# A helical minibinder against a CsoR family regulator

The target, a CsoR family transcriptional regulator from Pseudidiomarina: MLMVSLPLELNMKHTVTPHSDILKTNLKQRLARIEGQVRGLQRLIENDTYCDDVLTQIASVQSALNGVAKKLLSQHMQTCVKQRLLAGDDAVLTELDTTIERLLKR

The starting 84-residue binder: MSSSSSAAARREAEREMRRVEREMRRMERSGIDVSEYRKRFRVLLKLYELYTEDGDEDPEEFFRTLTDFMRILLERMRRAARRQ

A model of the two together, with the target as the first chain:
């Protein structure tokens, strides 16, 4: 005879966030492009490129990463956060605040 | 087209944000402690600001979701106010 319910610890842990194969492919492609941009930054530094031009490229990489983060965050809101909020688990907004603070720290 | 759809979704979210803010002020004038609702509203406001910065490609789904969250918050506030 097995227990009919999952352990409380398993239910309290963060579960995996399943994403569609389309979203995974899109995010991986964006990250691959960002990887190329970072390799380009290495070449700019090696070639003693004017510092302001290198910093401009760094800003471009940051913007691209922010786009990935926003896409993930929006999906998280539409799925996990919305479900927990509707179920009365408002602690999820505190978790989200922590995540936002990590994304915004400079 | 996508741009027009996103603008409408943004305006709807902004409308709901103003309704939450107005309800909070009304509850405060009535002596109700709104501190927890204000904390939650602040999180949602941070999200709004994050997605209204430059460079977002298509925020329509975000603004629709934000509208849902604001409505949930507003409903809870109004329920609490009715118990007064």
């Amino acid at each position: 005879m097995l227990m009919v319910s999952l352990p409380l610890e398993l239910n309290m842990k963060h579960t995996v966030t399943p994403h569609s194969d389309i979203l995974k492919t899109n995010l991986k492609q964006r990250l691959a492009r960002i990887e190329g941009q970072v390799r380009g930054l290495q070449r700019l530094i090696e070639n003693d490129t004017y510092c302001d031009d290198v910093l401009t490229q760094i800003a471009s990489v940051q913007s691209a990463l922010n786009g990935v983060a926003k896409k993930l965050l929006s999906q998280h809101m539409q799925t996990c956060v919305k479900q927990r909020l509707l179920a009365g688990d408002d602690a999820v907004l505190t978790e989200l605040d922590t995540t936002i603070e990590r994304l915004l720290k400079r | 087209m996508s741009s027009s759809s996103s603008a409408a979704a943004r305006r709807e979210a902004e409308r709901e944000m103003r309704r939450v803010e107005r309800e909070m002020r009304r509850m405060e004038r009535s002596g109700i402690d709104v501190s927890e609702y204000r904390k939650r509203f602040r999180v949602l406001l941070k999200l709004y600001e994050l997605y209204t910065e430059d460079g977002d490609e298509d925020p329509e789904e975000f603004f629709r979701t934000l509208t849902d969250f604001m409505r949930i918050l507003l409903e809870r506030m109004r329920r609490a106010a009715r118990r007064q």

The target's site is mostly helical. Hydrophobic residues, including Met77, Val81, Leu85, Ile100 and Leu104, lie among lysines, acids and polar groups such as Ser74. The binder meets them with its second and third helices.

All structures and binding outcomes here are computational estimates, and none has been measured. Each round mutates the incumbent, the best binder so far, and is compared with it.

## Round 1: V43T + L47W

In the binder's second helix, Val43 rests against the target's Asp97, and Leu47 against Met77, Leu96 and Ile100. The pair of mutations is predicted to weaken binding and is dropped. Thr43 hydrogen-bonds to Asp97 and Trp47 to Ser74, but the pose shifts and the binder's Tyr51 loses backbone hydrogen bonds to the target. Tryptophan may be too bulky here, though neither mutation is isolated.

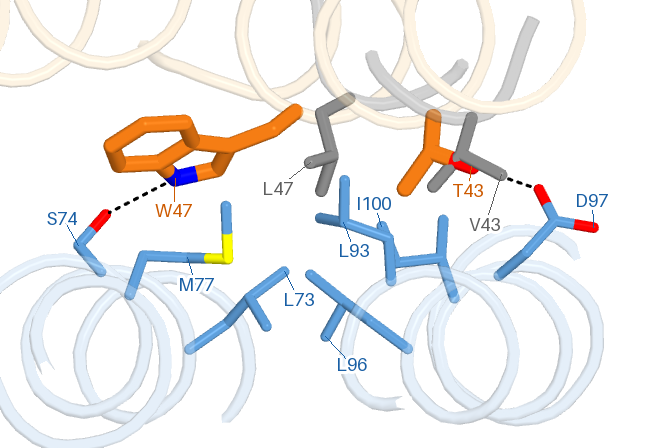
V43T + L47W near target Met77, Asp97 and Ile100, with old side chains gray, new ones orange and target residues blue. Each close-up shows one of several predicted models, with close polar atoms joined by dashes; the description keeps to bonds found in a majority of the models.

## Round 2: D68Q

Asp68, in the third helix, forms a salt bridge with the target's Lys82. Predicted binding is essentially unchanged, and the incumbent stays. Gln68 only grazes the lysine, suggesting that this charge pair contributes little.

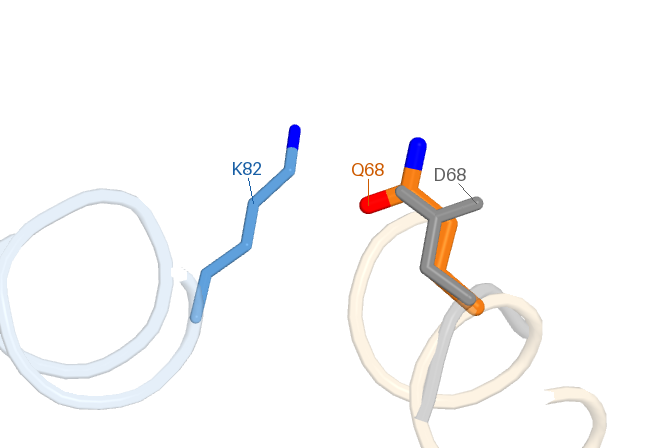
D68Q beside target Lys82.

## Round 3: L50F + F62H

Leu50, in the second helix, touches the target's Lys70 and Leu104; Phe62, in the third, touches Met77. The result is a large predicted gain, and this design becomes the incumbent.

Phe50 spreads across the target's Asn66, Ala69, Lys70, Leu73, Leu103 and Leu104. His62 lies against Lys70 and Lys71 and hydrogen-bonds to Ser74. The binder's Tyr51 trades its bonds to the target backbone for one to the Ser74 side chain, while its Glu61 pairs with Lys71. Fuller hydrophobic packing and a better polar match may both contribute.

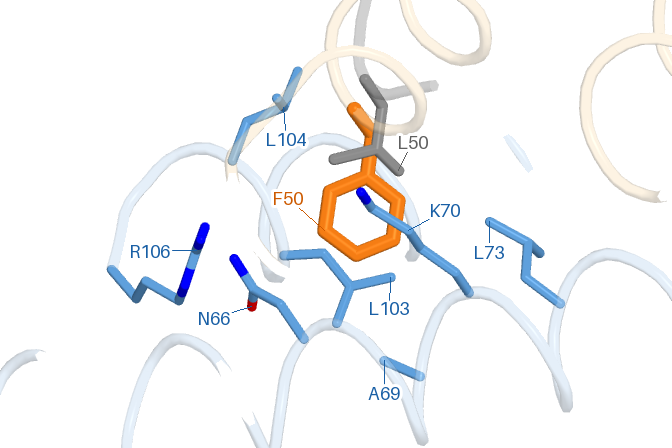
L50F among target Ala69, Lys70, Leu73, Leu103 and Leu104.

## Round 4: Y51Q + H62Q

Tyr51 and His62 both pack against the target's Lys70 and hydrogen-bond to Ser74. The double mutant is predicted to bind much more weakly and is set aside. Gln51 retains only a backbone hydrogen bond to Lys70, and Gln62 touches Lys70 and Ser74 without bonding. Flexible amides apparently substitute poorly for these polar rings.

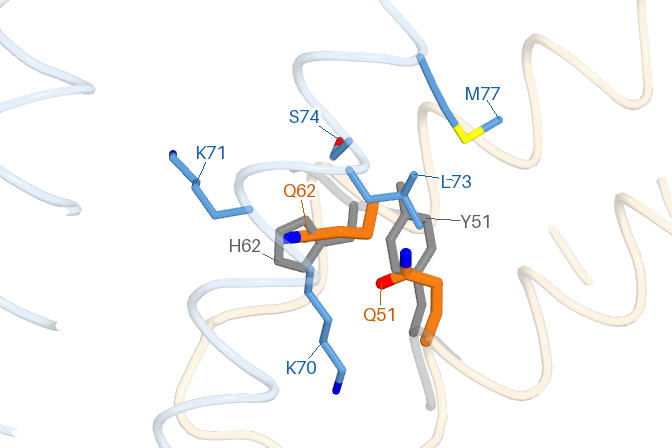
Y51Q + H62Q near target Lys70, Lys71 and Ser74.

## Round 5: H62Q

His62, which contacts the target's Lys70, Lys71 and Ser74, now changes alone. A predicted loss leaves the incumbent in place. Gln62 reaches only Lys70, so histidine's hydrogen bond and broader packing probably matter. The greater loss in round 4 implies that Tyr51 contributes too.

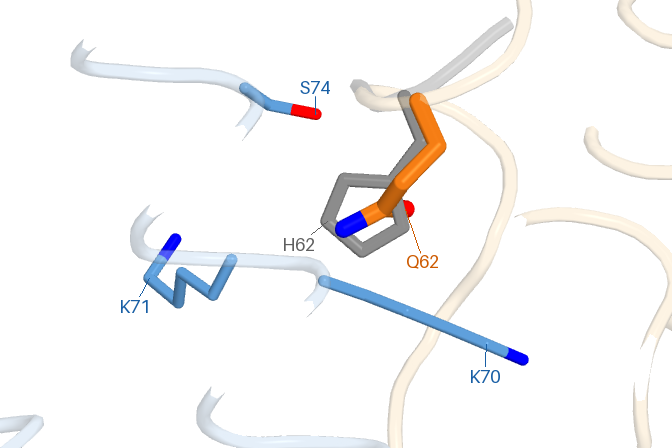
H62Q beside target Lys70, Lys71 and Ser74.

## Round 6: F50L

Phe50, spanning the target from Ala69 and Leu73 to Leu104, reverts to leucine. This design is predicted to bind more weakly, so phenylalanine stays. Leu50 holds only Leu103 and Leu104. The reversion isolates a benefit from Phe50, probably because its ring bridges two target helices.

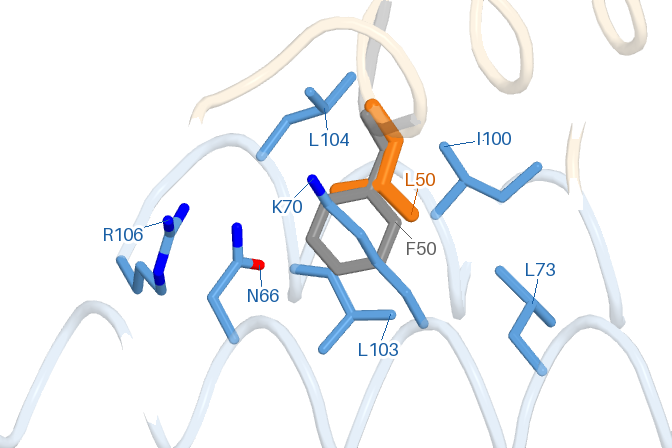
F50L near target Lys70, Leu73, Leu103 and Leu104.

## Round 7: D54A

Asp54, in the loop between the binding helices, makes a backbone hydrogen bond with the target's Asn66. The prediction hardly moves, and the mutation is not kept. Ala54 merely brushes Ser63, Asn66 and Lys70, so both the acid and that bond seem dispensable.

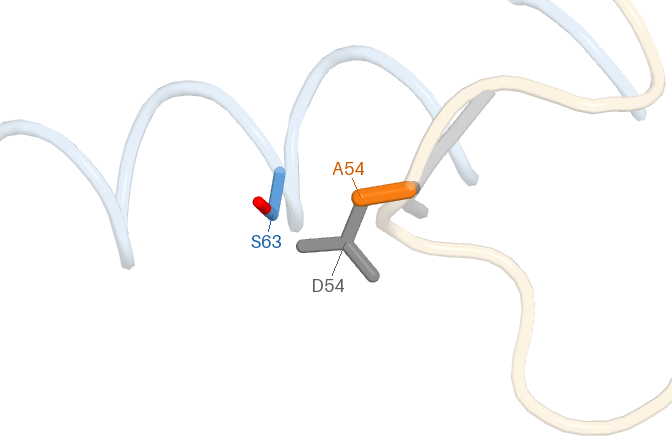
D54A beside target Ser63.

## Round 8: E57V + T65I

Glu57, in the loop, forms a salt bridge with the target's Arg30. Thr65, in the third helix, packs against Ser74, Met77 and Gln78 and hydrogen-bonds to the last. A large predicted loss rules out the pair. Val57 moves to Gly67, Lys70 and Lys71, while Ile65 keeps the packing without the hydrogen bond. Either lost polar interaction could be responsible.

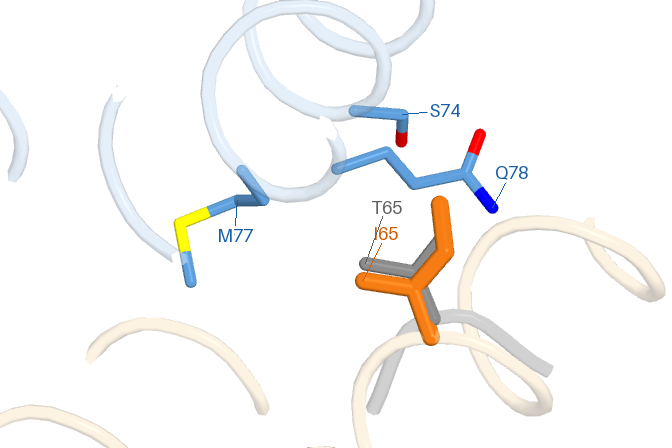
T65I against target Ser74, Met77 and Gln78.

## Round 9: G55T + F69S

The loop's Gly55 makes a backbone hydrogen bond with the target's Ser63, and Phe69, in the third helix, covers Met77, Val81, Lys82 and Leu85. Predicted binding falls sharply, and the incumbent stands. Thr55 loses the bond, and Ser69 scarcely reaches Met77 and Leu85. Uncovering a hydrophobic patch is a plausible cause, as is restricting a glycine-containing loop.

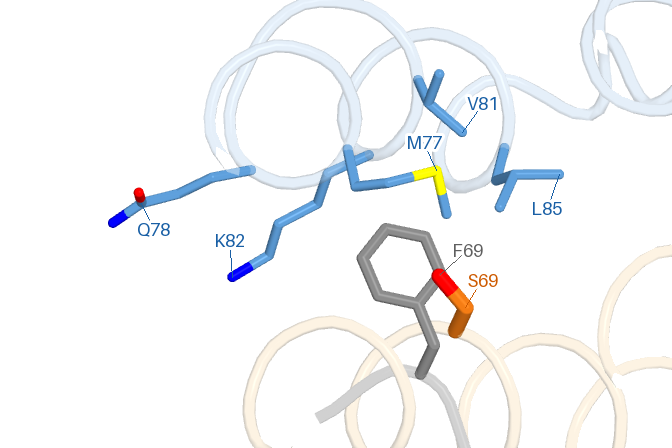
F69S near target Met77, Val81, Lys82 and Leu85.

## Round 10: E57P + F69L

Here the mutations replace Glu57, partner of the target's Arg30, and Phe69, which lies over the Met77 to Leu85 patch. The design is predicted to bind far more weakly and is discarded. Pro57 has only a glancing contact with Arg30; Leu69 keeps Met77 and Lys82 but misses Val81 and Leu85. The lost charge and the smaller footprint cannot be separated.

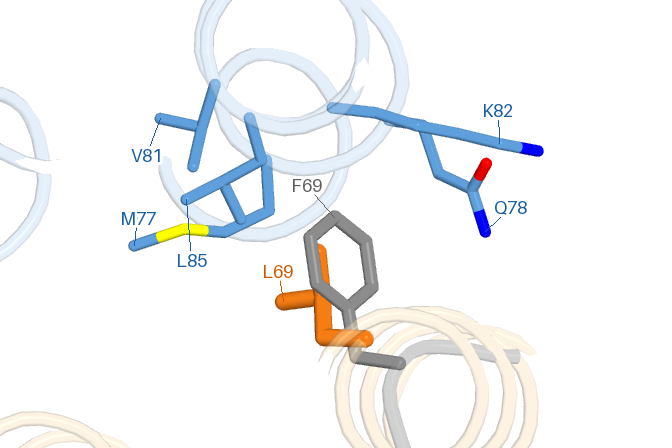
F69L near target Met77, Val81, Lys82 and Leu85.

## Round 11: K46A + E49M

In the second helix, Lys46 forms salt bridges with the target's Asp97 and Glu101, and Glu49 leans on Leu104. Binding is predicted to stay about level, so neither mutation advances. Ala46 touches Arg106, and Met49 finds no consistent partner. The salt bridges appear expendable, unless the two changes offset each other.

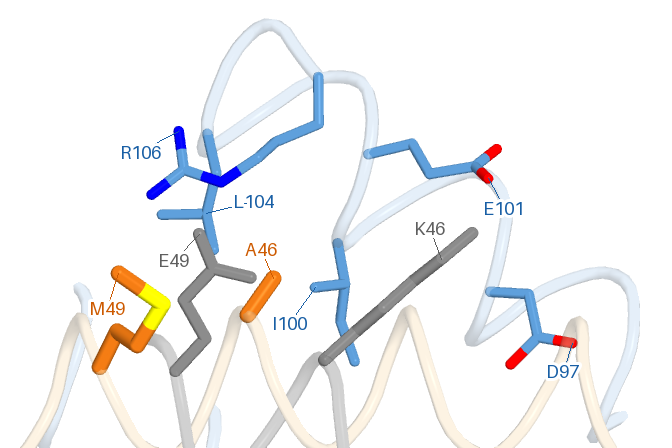
K46A + E49M near target Asp97, Glu101, Leu104 and Arg106.

## Round 12: R40K + E53P

Arg40, in the second helix, packs against the target's Leu93. The loop's Glu53 pairs with Arg106 and makes a backbone hydrogen bond with Lys70. The pair brings a large predicted loss and is rejected.

Lys40 gains a salt bridge to Asp90, but Pro53 has no lasting contact. The pose shifts, and the binder's Tyr51 loses its packing on Lys70 and its bond to Ser74. Proline, rigid and lacking a backbone NH, may distort the loop, although it is not tested alone.

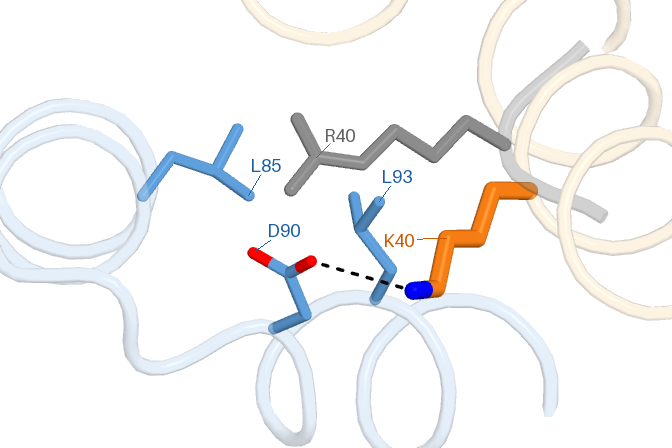
R40K near target Leu85, Asp90 and Leu93.

## Round 13: E57I

Glu57, with its salt bridge to the target's Arg30, is this time the only residue changed. The mutant is predicted to bind much more weakly, and glutamate is retained. Ile57 packs against Gly67 instead. Removing the acid near a basic surface probably hurts, and could also account for much of the loss in rounds 8 and 10.

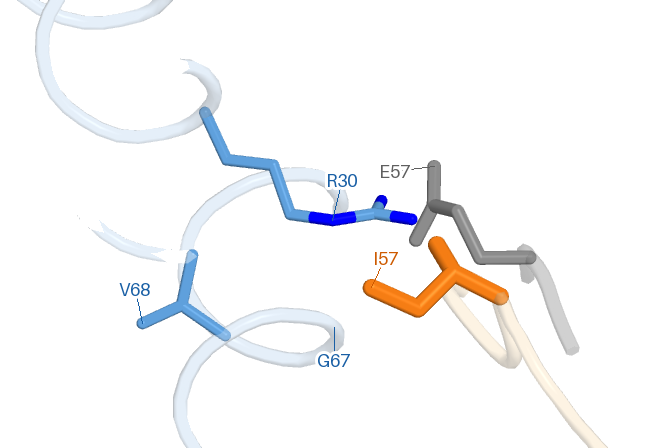
E57I near target Arg30, Gly67 and Val68.

## Round 14: L44R

Leu44, in the second helix, makes only marginal contact with the target's Met77. There is no appreciable predicted change, and the incumbent remains. Arg44 forms a salt bridge with Asp97 while the binder's Glu53 loses its own to Arg106, which may amount to an even trade.

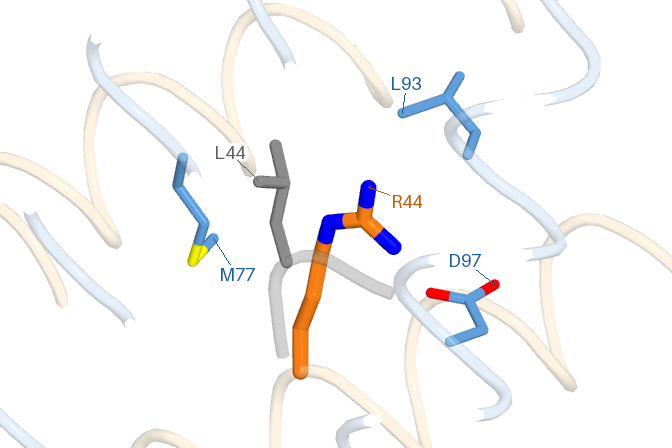
L44R near target Met77, Leu93 and Asp97.

## Round 15: H62P

His62 sits against the target's Lys70 and Lys71 and bonds to Ser74. With proline there, binding is predicted to weaken, so histidine stays. Pro62 only skims Ser74 and Met77, and the binder's Tyr51, Glu61 and Thr65 lose their bonds to Ser74, Lys71 and Gln78, respectively. Like glutamine, proline seems unable to replace histidine's polar contact, and it may also strain the helix.

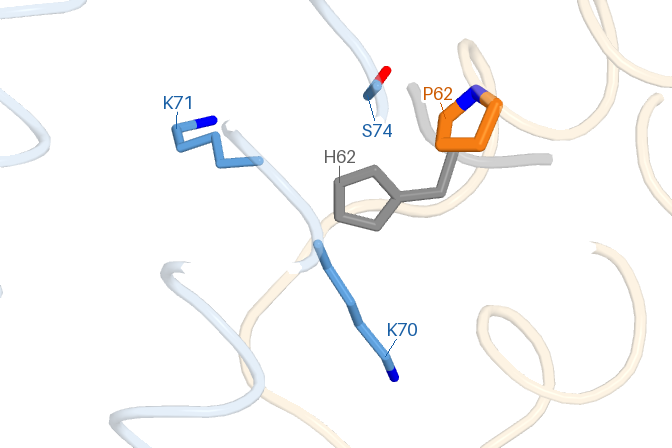
H62P beside target Lys70, Lys71 and Ser74.

## Round 16: L47V

Leu47 packs against the target's Leu73, Met77 and Ile100. The mutant is predicted to bind more tightly and becomes the incumbent. Val47 gives up Leu73, but the binder's Lys46 and Phe50 both gain contact with Ile100, and Lys46 also reaches Leu104. A smaller side chain may let the helix settle closer, consistent with the predicted loss when tryptophan occupies this position in round 1.

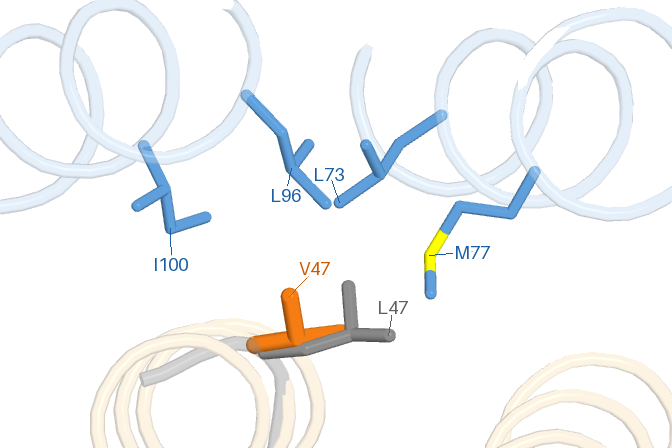
L47V near target Leu73, Met77, Leu96 and Ile100.

## The final design

The best design overall carries L47V + L50F + F62H: MSSSSSAAARREAEREMRRVEREMRRMERSGIDVSEYRKRFRVLLKVYEFYTEDGDEDPEEHFRTLTDFMRILLERMRRAARRQ

Its interface is modelled with confidence, and it is predicted to bind far more tightly than the starting binder.

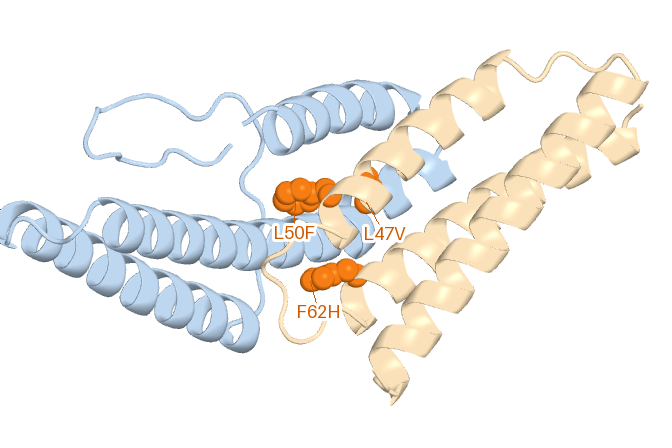
The final complex, with the target pale blue, the binder pale orange and the side chains that differ from the start as orange spheres.

## What this target wants

The predictions favor a hydrophobic center with carefully sized side chains: phenylalanine at binder position 50, bridging the target's Leu73 and Leu104, and a compact valine at 47, against Met77 and Ile100. Phe69 over Val81 and Leu85 also looks worth keeping, though it is only ever changed alongside another residue.

Beside that center, the predictions favor polar rings, the binder's Tyr51 and His62, that pack against the target's Lys70 and hydrogen-bond to Ser74. They also favor glutamate at binder position 57, even though its salt bridge to Arg30 is not among the final model's contacts. Binder positions 44, 54 and 68 appear tolerant, as do 46 and 49 when changed together, so a salt bridge alone does not mark a residue as important.

The changes to avoid are nonpolar residues at 57, leucine at 50 and glutamine or proline at 62. With less certainty, the predictions also disfavor bulk at 47, glutamine at 51, smaller side chains at 69 and proline in the connecting loop.